Target, the abortive phage resistance antitoxin AbiGi from Gammaproteobacteria: MPAKSHTLFHFTRSSGTLKSILKNGFWPRYCLEDIKWIEDEDNEFVAYPMVCFCDIPLSRVEEHVGFYGEFGLGLTKEWALKNGMTPVHYISQTSELPKSYNTLVDLLGESDKKDQGWEVLRFMLAHTKPLEGRMSVSGELINKEFHQESEWRYIARNENIHDTIVGNDYKTQEFIEGRNNETKRFCMLKFLPSDIKYIFVRNDSDIPEIIKFIQSELGGYPLNDVLLLISRVTSLESIRNDV

Starting minibinder, 94 residues: SYREIMEVVREFFEDAGDEAYVFYQSDNQDDEVLIVLPGGDSAIANIFLDDGKFTYILQNPSKLVLKILADDTLSIEYRGKTLELDADGAAVRR

Predicted structure:
């Protein structure tokens, strides 16, 4: 795959979330995915413990911030690969693949190794997405072309967590909080200052606050690493003015 | 607050429907109110406060309709009933 950039981007909607990520790393909370494309009558959605990134060039960042938020981090692909992250497999819903997955489900149900087979299949499906889907985004009806995001995923796996939450179990606040707390304990996705290539904030007025936060909370790292990290801070306001 | 918004939205679905699940999520990912409408025409809605103003993403818009009104009120329509709430979580009318 030709590289579009050396950087994967993660966006968020507030400086508070950005600060929490800088201090603690990424928390792979269980995230709901629509799985109607599989046509499983018992489950229409499933939640995976994951963190998502976009493989887009810096010049396209503006296209995504309206959808995901105006605070963010760009991490190196080297860091992502070291952590076992991989691109999403986008499939056409009209192809034979959805039916093939259902056939595999049926065949596994007859195997004496079905539990292991189910676990493997769930991991593969956690990295699979349809090409597109219908959405309403703050008043605009769109057909979202998911493959244009060039998504990469970190899918948390650990003996102390559950690999999925099926839709029928995703129904009480306490259950979901319990499952998310398990991934917080065992599966936080960590990075070093040298893994970060960009830090985005909404406005120039947000920059001093983020720099002070880096100095106070990340000051235990080598000084040159902290100074380089501070140099990565820029505002989307400033970038917009150069278009 | 997000909890106040979540509670008002949850009450609306308890009165208007019977299978929607409404959650609050926070910490190290964006705060949100999440609506999960299961069933044959399922929908997932994420509701955010971006700089004090509502935004949302609604997957599979069909039975569930969301709108941002001119005064920044969030409007939620389901099964012929409508909830309008402001960013402070106060219901405007039913």
């Amino acid at each position: 795959m030709p590289a579009k950039s050396h950087t994967l981007f993660h966006f968020t909607r507030s400086s508070g979330t950005l600060k929490s990520i800088l201090k603690n790393g990424f928390w792979p909370r269980y995230c709901l995915e629509d799985i109607k494309w599989i046509e499983d009558e018992d489950n229409e959605f499933v939640a995976y413990p994951m963190v998502c990134f976009c493989d887009i060039p810096l010049s396209r960042v503006e296209e995504h911030v309206g959808f995901y938020g105006e605070f963010g981090l760009g991490l190196t692909k080297e860091w992502a690969l070291k952590n076992g992250m991989t691109p999403v497999h986008y499939i056409s819903q009209t192809s034979e693949l959805p039916k093939s997955y259902n056939t595999l489900v049926d065949l596994l149900g007859e195997s004496d190794k079905k539990d292991q087979g189910w676990e493997v299949l769930r991991f593969m499906l956690a990295h699979t997405k349809p090409l597109e889907g219908r959405m309403s985004v703050s008043g605009e009806l769109i057909n979202k072309e998911f493959h244009q995001e060039s998504e990469w995923r970190y899918i948390a796996r650990n003996e102390n967590i559950h690999d999925t939450i099926v839709g029928n179990d995703y129904k009480t606040q306490e259950f979901i909080e319990g499952r998310n707390n398990e991934t917080k304990r065992f599966c936080m996705l960590k990075f070093l200052p040298s893994d970060i290539k960009y830090i985005f904030v909404r406005n120039d007025s947000d920059i001093p606050e983020i720099i002070k936060f880096i100095q106070s909370e990340l000051g235990g790292y080598p000084l040159n690493d902290v100074l380089l990290l501070i140099s990565r801070v820029t505002s989307l306001e400033s970038i917009r003015n150069d278009v | 607050s997000y909890r106040e918004i979540m509670e008002v939205v949850r009450e609306f679905f308890e009165d208007a429907g019977d299978e929607a699940y409404v959650f609050y999520q926070s910490d190290n990912q964006d705060d949100e109110v999440l609506i999960v409408l299961p069933g044959g025409d399922s929908a997932i809605a994420n509701i955010f406060l971006d700089d004090g103003k509502f935004t949302y993403i609604l997957q599979n818009p069909s039975k569930l309709v969301l709108k941002i009104l001119a005064d920044d009120t969030l409007s939620i329509e389901y099964r012929g009933k409508t909830l309008e709430l402001d960013a402070d979580g106060a219901a405007v009318r039913r």

The target site includes a nonpolar patch at L32 and F45, the region around Y170, charged R13, and a stretch from R134 to G139 that pairs with binder strand 4. Every structure and effect here is predicted, with no binding measurements involved.

Each mutant is compared with the reference, the best design so far, and its substitutions are kept only if it wins. Residues belong to the binder unless marked as the target's.

Q: Q25 touches target R29, V36 meets target F45 and Y170, and L58 pairs with target S136. True or false: with Q25E, V36Q and L58M, predicted binding falls below the reference.

A: True. E25 loses its contact, M58 keeps the pairing, and Q36 hydrogen-bonds to the backbone of target G167 and Y170. A polar group may be costly in this aromatic setting.

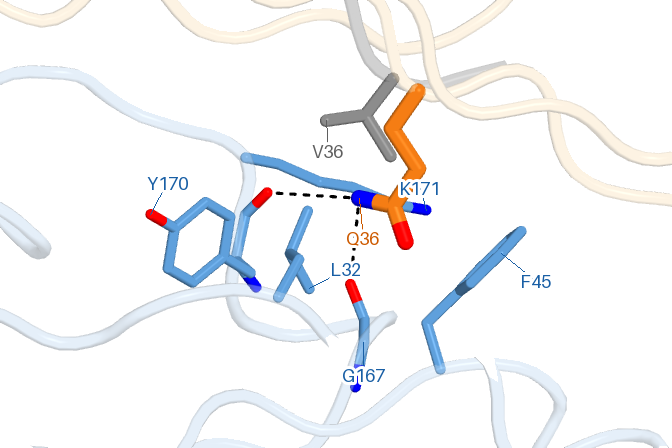
V36Q near target F45, G167 and Y170, with the old side chain gray, the new one orange and target residues blue. In every panel, a dashed line is a polar contact in that particular model; the text counts only contacts that most of the models share.

Q: F23 covers target Y170 to Q173 and I176, D51 grazes target R202, and Y56 and P61 line the target's 134–139 stretch. Do F23L, D51I, Y56W and P61V leave predicted binding increased, decreased or unchanged?

A: Greatly decreased, with no reliable docking. Bulky W56 and the loss of a rigid proline may disturb the strand pairing, but the cause is unresolved.

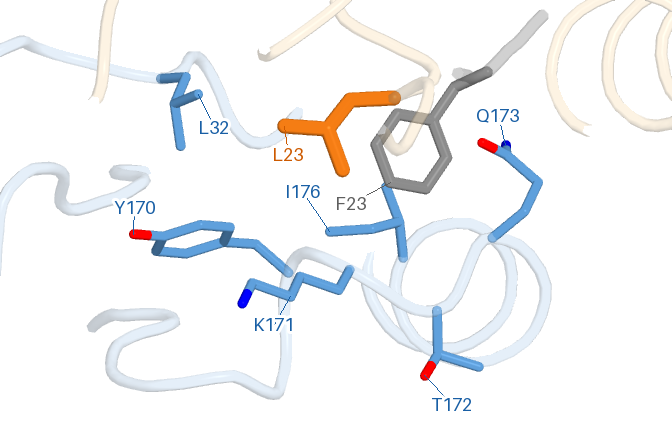
F23L near target Y170, K171 and I176.

Q: L34 and V36 cover target L32, F45 and Y170, while F48 touches target R13 and I57 target F67. True or false: L34D, V36F, F48Q and I57K strengthen predicted binding.

A: False; it gets much weaker, and the pose is uncertain. Three nonpolar contact residues become polar or charged, which probably makes them expensive to bury.

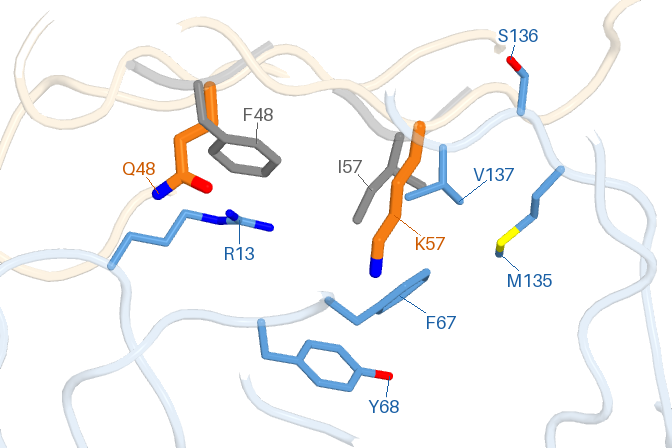
I57K and F48Q, overlaid on the earlier pose, near target R13 and F67.

Q: D27 touches target W27, I44 spans target L32 and F45, and I57 meets target F67. After D27V, I44V and I57L, does predicted binding go down?

A: Yes, it does. L57 adds target M135 and V137, but V27 only brushes target R29 and V44 loses target L32. Valine may be too short to span the patch.

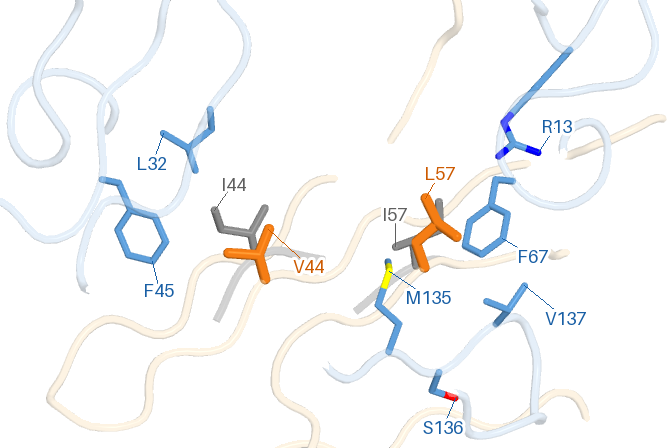
I57L and I44V near target L32, F45, F67 and M135.

Q: R3 grazes target E177, D30 hydrogen-bonds to target T12, and F48 and D50 meet target R13, D50 through a salt bridge. True or false: R3K, D30E, F48I and D50S bring predicted binding below the reference.

A: True, by a wide margin. K3 has no lasting contact, and S50 gives up the salt bridge. E30 forms another to target R13 and I48 still touches it, so contacts explain this poorly. The arginine may prefer an aromatic neighbor.

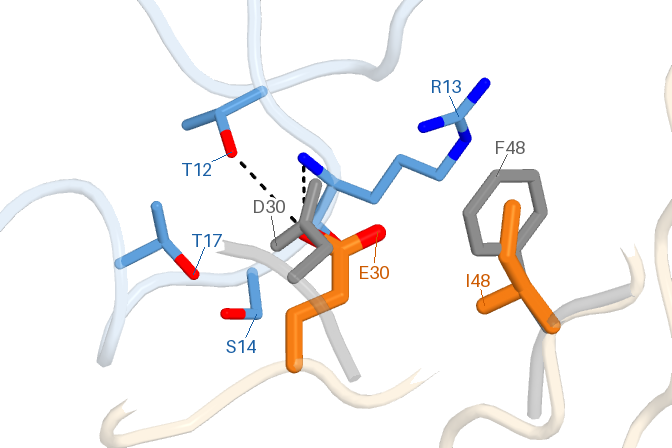
D30E and F48I near target T12 and R13, with the old binder overlaid on the new pose.

Q: V36 meets target F45 and Y170, L37 has no regular partner, and Y56 and L58 pair with target S138 and S136. Classify the predicted effect of V36A, L37I, Y56F and L58V on binding.

A: Increased, and this mutant becomes the reference. A36 keeps target F45, and I37 brushes it. F56 loses tyrosine's side-chain hydrogen bonds, but both backbone pairings survive. A small residue at 36 may ease the fit, and valine suits a strand, though neither is tested alone.

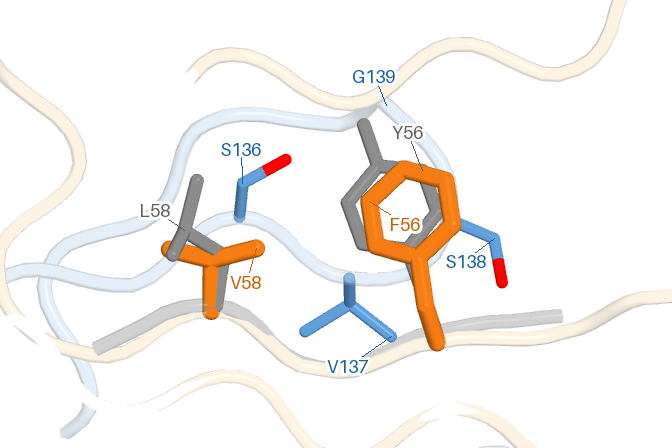
Y56F and L58V along target S136 to G139.

Q: Y21 touches target K171, D27 forms a salt bridge with target K184, D30 grips target T12 and R13, and A36 meets target F45. True or false: Y21Q, D27F, D30Y and A36L improve predicted binding.

A: False; it weakens. Q21 keeps its contact, F27 reaches target W27, R29 and N180, and L36 adds target L32 and Y170. The added packing may not repay the lost salt bridge and D30's hydrogen bonds to target T12 and R13.

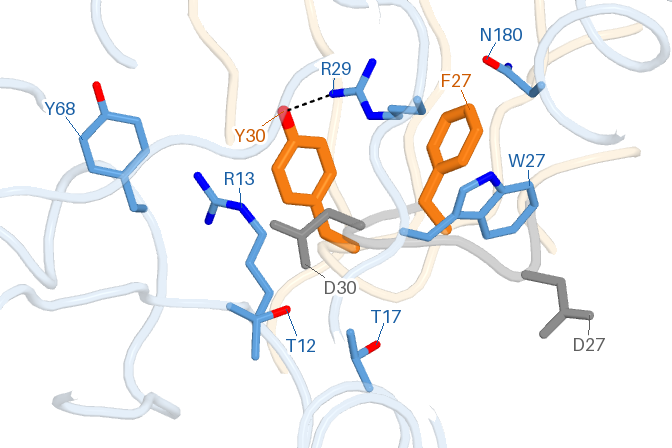
D30Y and D27F near target T12, R13, W27 and R29.

Q: F23 covers target Y170 to T172 and I176, G40's backbone hydrogen-bonds to target K36, and Q59 skims target R134 and M135. Does predicted binding drop after F23V, G40D and Q59E?

A: No, it rises, making this the new reference. V23 retains target Y170, K171 and I176, E59 remains marginal, and D40 forms a salt bridge with target K36. Elsewhere, R3 pairs with target E177 and Y21 reaches target F45. Charge matching and a closer fit of strand 1 may both help.

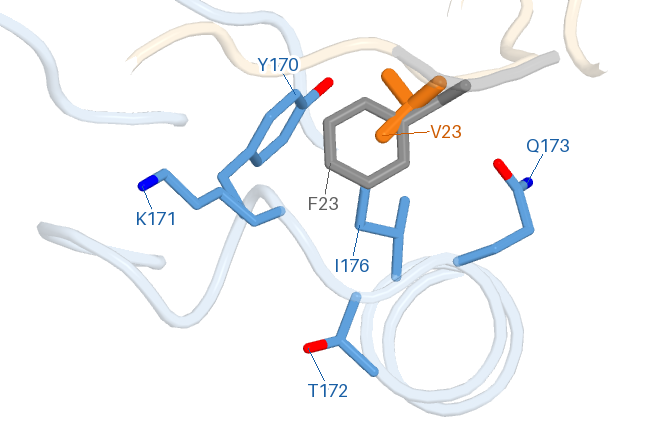
F23V near target Y170, K171 and I176.

Q: N28 has no regular partner, F48 and D50 engage target R13, and F56 lies along target S136, S138 and G139. True or false: N28L, F48D, D50N and F56T lower predicted binding.

A: True, sharply, and no dependable pose emerges. Two aromatic rings and the charge at 50 vanish together, probably loosening two parts of the interface.

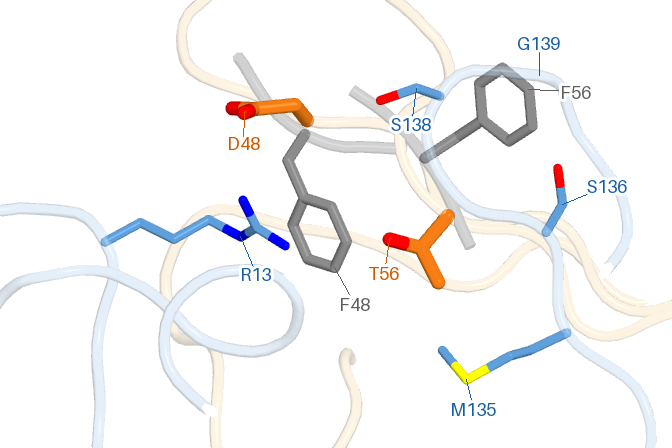
F56T and F48D near target R13, S136 and S138.

Q: D27 now lacks a stable partner, D40 pairs with target K36, A43 grazes target F45, and T55 grazes target R13 and S138. Is predicted binding increased, decreased or unchanged by D27V, D40N, A43M and T55Y?

A: Greatly decreased. V27 touches target R29, while the larger M43 and Y55 remain peripheral. Neutral N40 loses the salt bridge, which may contribute, although the contacts hardly explain so large a fall.

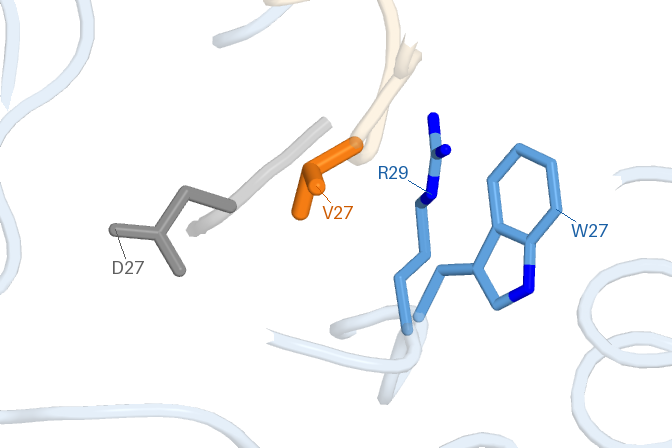
D27V near target W27 and R29, with the old binder overlaid on the new pose.

Q: I44 covers target L32, D34 and F45, D50 pairs with target R13, and K67 makes no lasting contact. True or false: I44R, D50E and K67E strengthen predicted binding.

A: False; it declines. E50 preserves the salt bridge and E67 stays unengaged. R44 hydrogen-bonds to target L32's backbone but leaves target F45, and N60 loses its pairing with target R134. Arginine probably suits this nonpolar patch poorly.

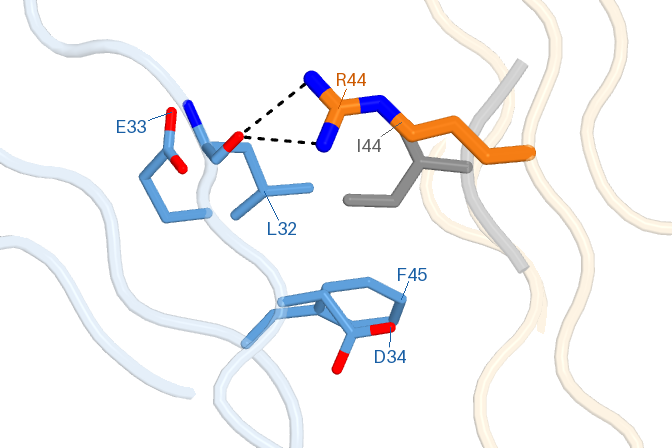
I44R near target L32, D34 and F45.

Q: N28 is unengaged, P38 and I44 both touch target F45, and V58 pairs with target S136. After N28I, P38R, I44V and V58A, does predicted binding go down?

A: Yes, despite new contacts. I28 reaches target W27 and M188, R38 forms a salt bridge with target E44, and A58 keeps its pairing. However, R38 leaves target F45 and V44 loses target L32 and D34, so thinner coverage of the patch may outweigh the gains.

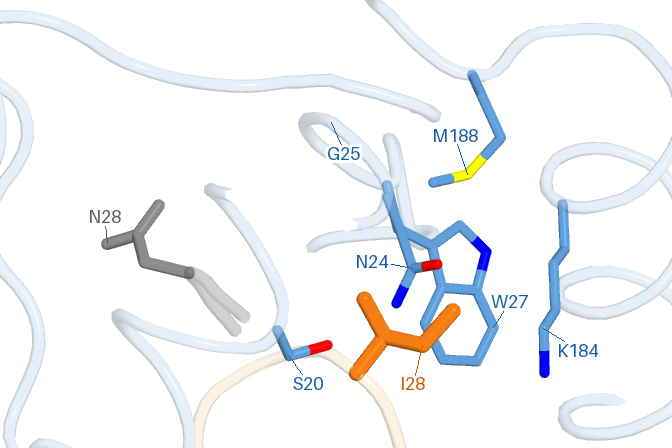
N28I near target S20, W27 and M188, with the old binder overlaid on the new pose.

Q: Q29 nestles against target H10, I21 and F26 and hydrogen-bonds to target W27's backbone. A36, S42 and, faintly, I37 touch target F45. True or false: Q29L, A36M, I37L and S42R put predicted binding below the reference.

A: True. L29 shifts to target W27 and R29 and loses the hydrogen bond. L37 stays marginal, and R42 forms a salt bridge with target D34. M36 adds target L32 and G167, but Y21 loses target F45 and V23 loses target Y170, suggesting that bulk at 36 crowds strand 1.

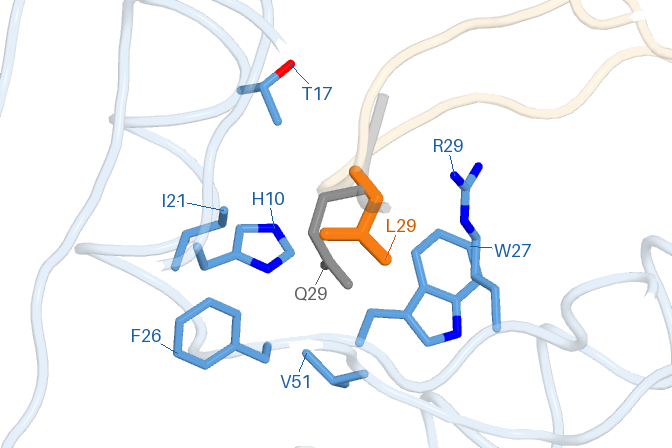
Q29L near target H10, I21, F26 and W27.

Q: Q25 hydrogen-bonds to target Y30, Y170 and N180, Q29 to target W27, and F56 pairs with target S138. Classify the predicted effect of Q25T, Q29I and F56Q on binding.

A: Greatly decreased. T25 loses its partners, I29 only skims target T17, and Q56 moves to target G66. Strand 4 slips, with I57 now pairing with target S138. The glutamines' reach and the ring at 56 probably help position the binder.

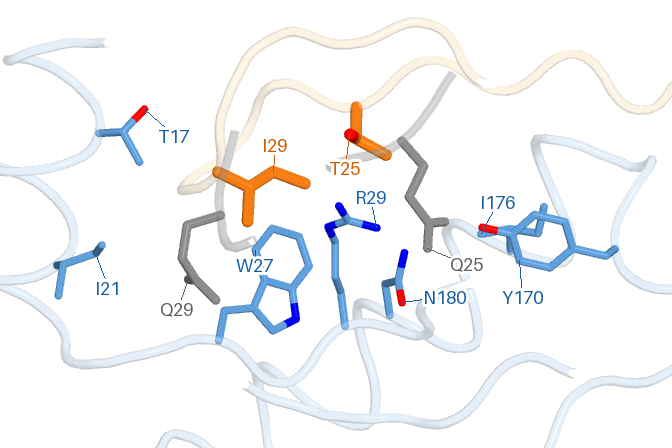
Q29I and Q25T near target T17, W27, Y170 and N180.

Q: P38 touches target F45, F56 covers target S136, S138 and G139, and P61 rests against target R134 to S136 and L141. True or false: P38L, F56M and P61K improve predicted binding.

A: False; it weakens. L38 meets target E44 and F45, but M56 retains only target S138, and K61 loses contact. Flexible side chains seem poor replacements for the rings at both ends of strand 4.

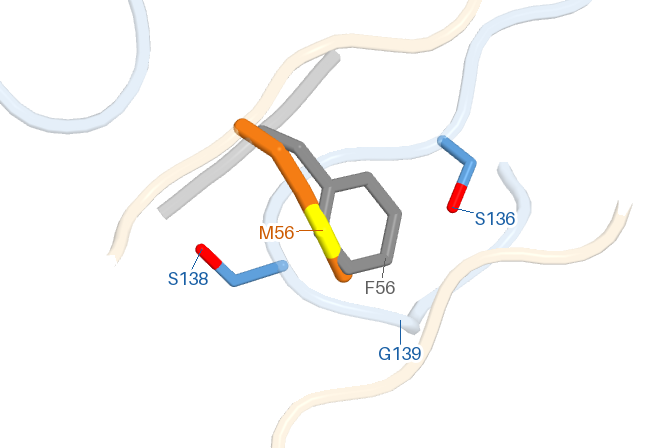
F56M near target S136, S138 and G139.

Q: Y21, P38 and I44 all touch target F45, Y21 also hydrogen-bonds to target G167's backbone, and D51 pairs with target R202. Does predicted binding fall after Y21I, P38E, I44T and D51E?

A: Yes, it falls. E51 keeps its salt bridge, but I21 loses target F45 and the hydrogen bond, and T44 retains only target F45. E38 also sits near target E44, so repulsion may compound the lost packing.

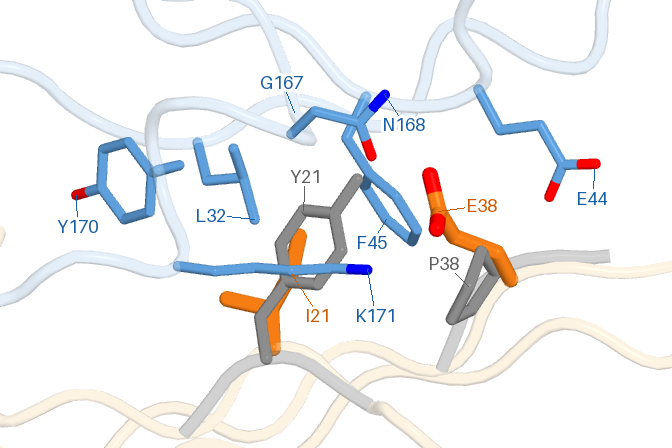
Y21I and P38E near target E44, F45, G167 and Y170.

Q: G39's backbone hydrogen-bonds to target E44, D40 pairs with target K36, and I57 touches target F67. True or false: G39Q, D40W and I57M reduce predicted binding.

A: True. Q39 keeps the backbone bond, W40 replaces the salt bridge with a backbone hydrogen bond, and M57 trades target F67 for target Y68 and M135. The missing charge and altered packing are both plausible causes.

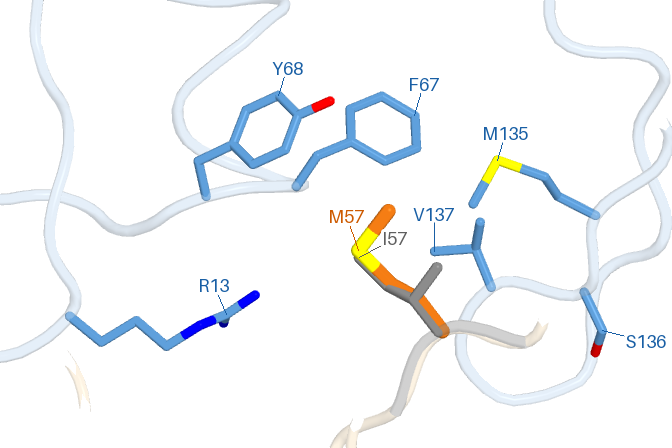
I57M near target F67, Y68 and M135.

The best design carries F23V, V36A, L37I, G40D, Y56F, L58V and Q59E. It has a confidently modeled interface and is predicted to bind far better than the starting binder.

Final sequence: SYREIMEVVREFFEDAGDEAYVVYQSDNQDDEVLIAIPGDDSAIANIFLDDGKFTFIVENPSKLVLKILADDTLSIEYRGKTLELDADGAAVRR

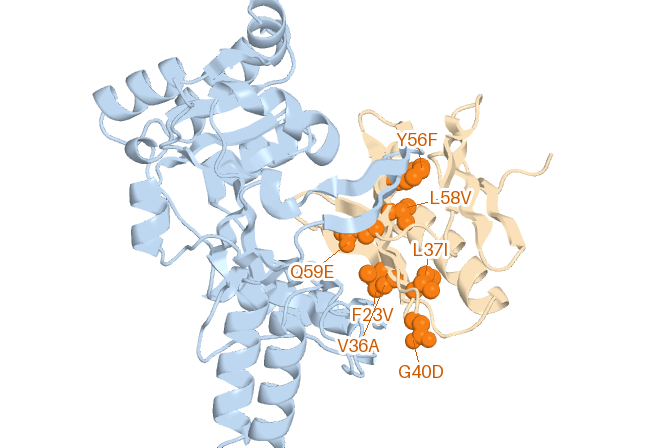
The final complex, with the target pale blue, the binder pale orange and side chains that differ from the start as orange spheres.

Because substitutions always come in groups, individual preferences remain inferences. Around target L32, F45 and Y170, the predictions favor a small residue at 36, with Y21, V23, L34, P38 and I44 supplying the packing. Along the target's 134–139 stretch, they favor backbone pairing supported by phenylalanine at 56, valine at 58 and proline at 61, with I57 against target F67.

They also favor aromatic F48 and an acid at 50 beside target R13, an acid at 40 facing target K36, and hydrogen bonding from Q25, Q29 and D30. They discourage bulk at 36, shorter or polar residues at 44, charges replacing nonpolar contacts, and giving up well-placed hydrogen bonds merely to touch more of the target.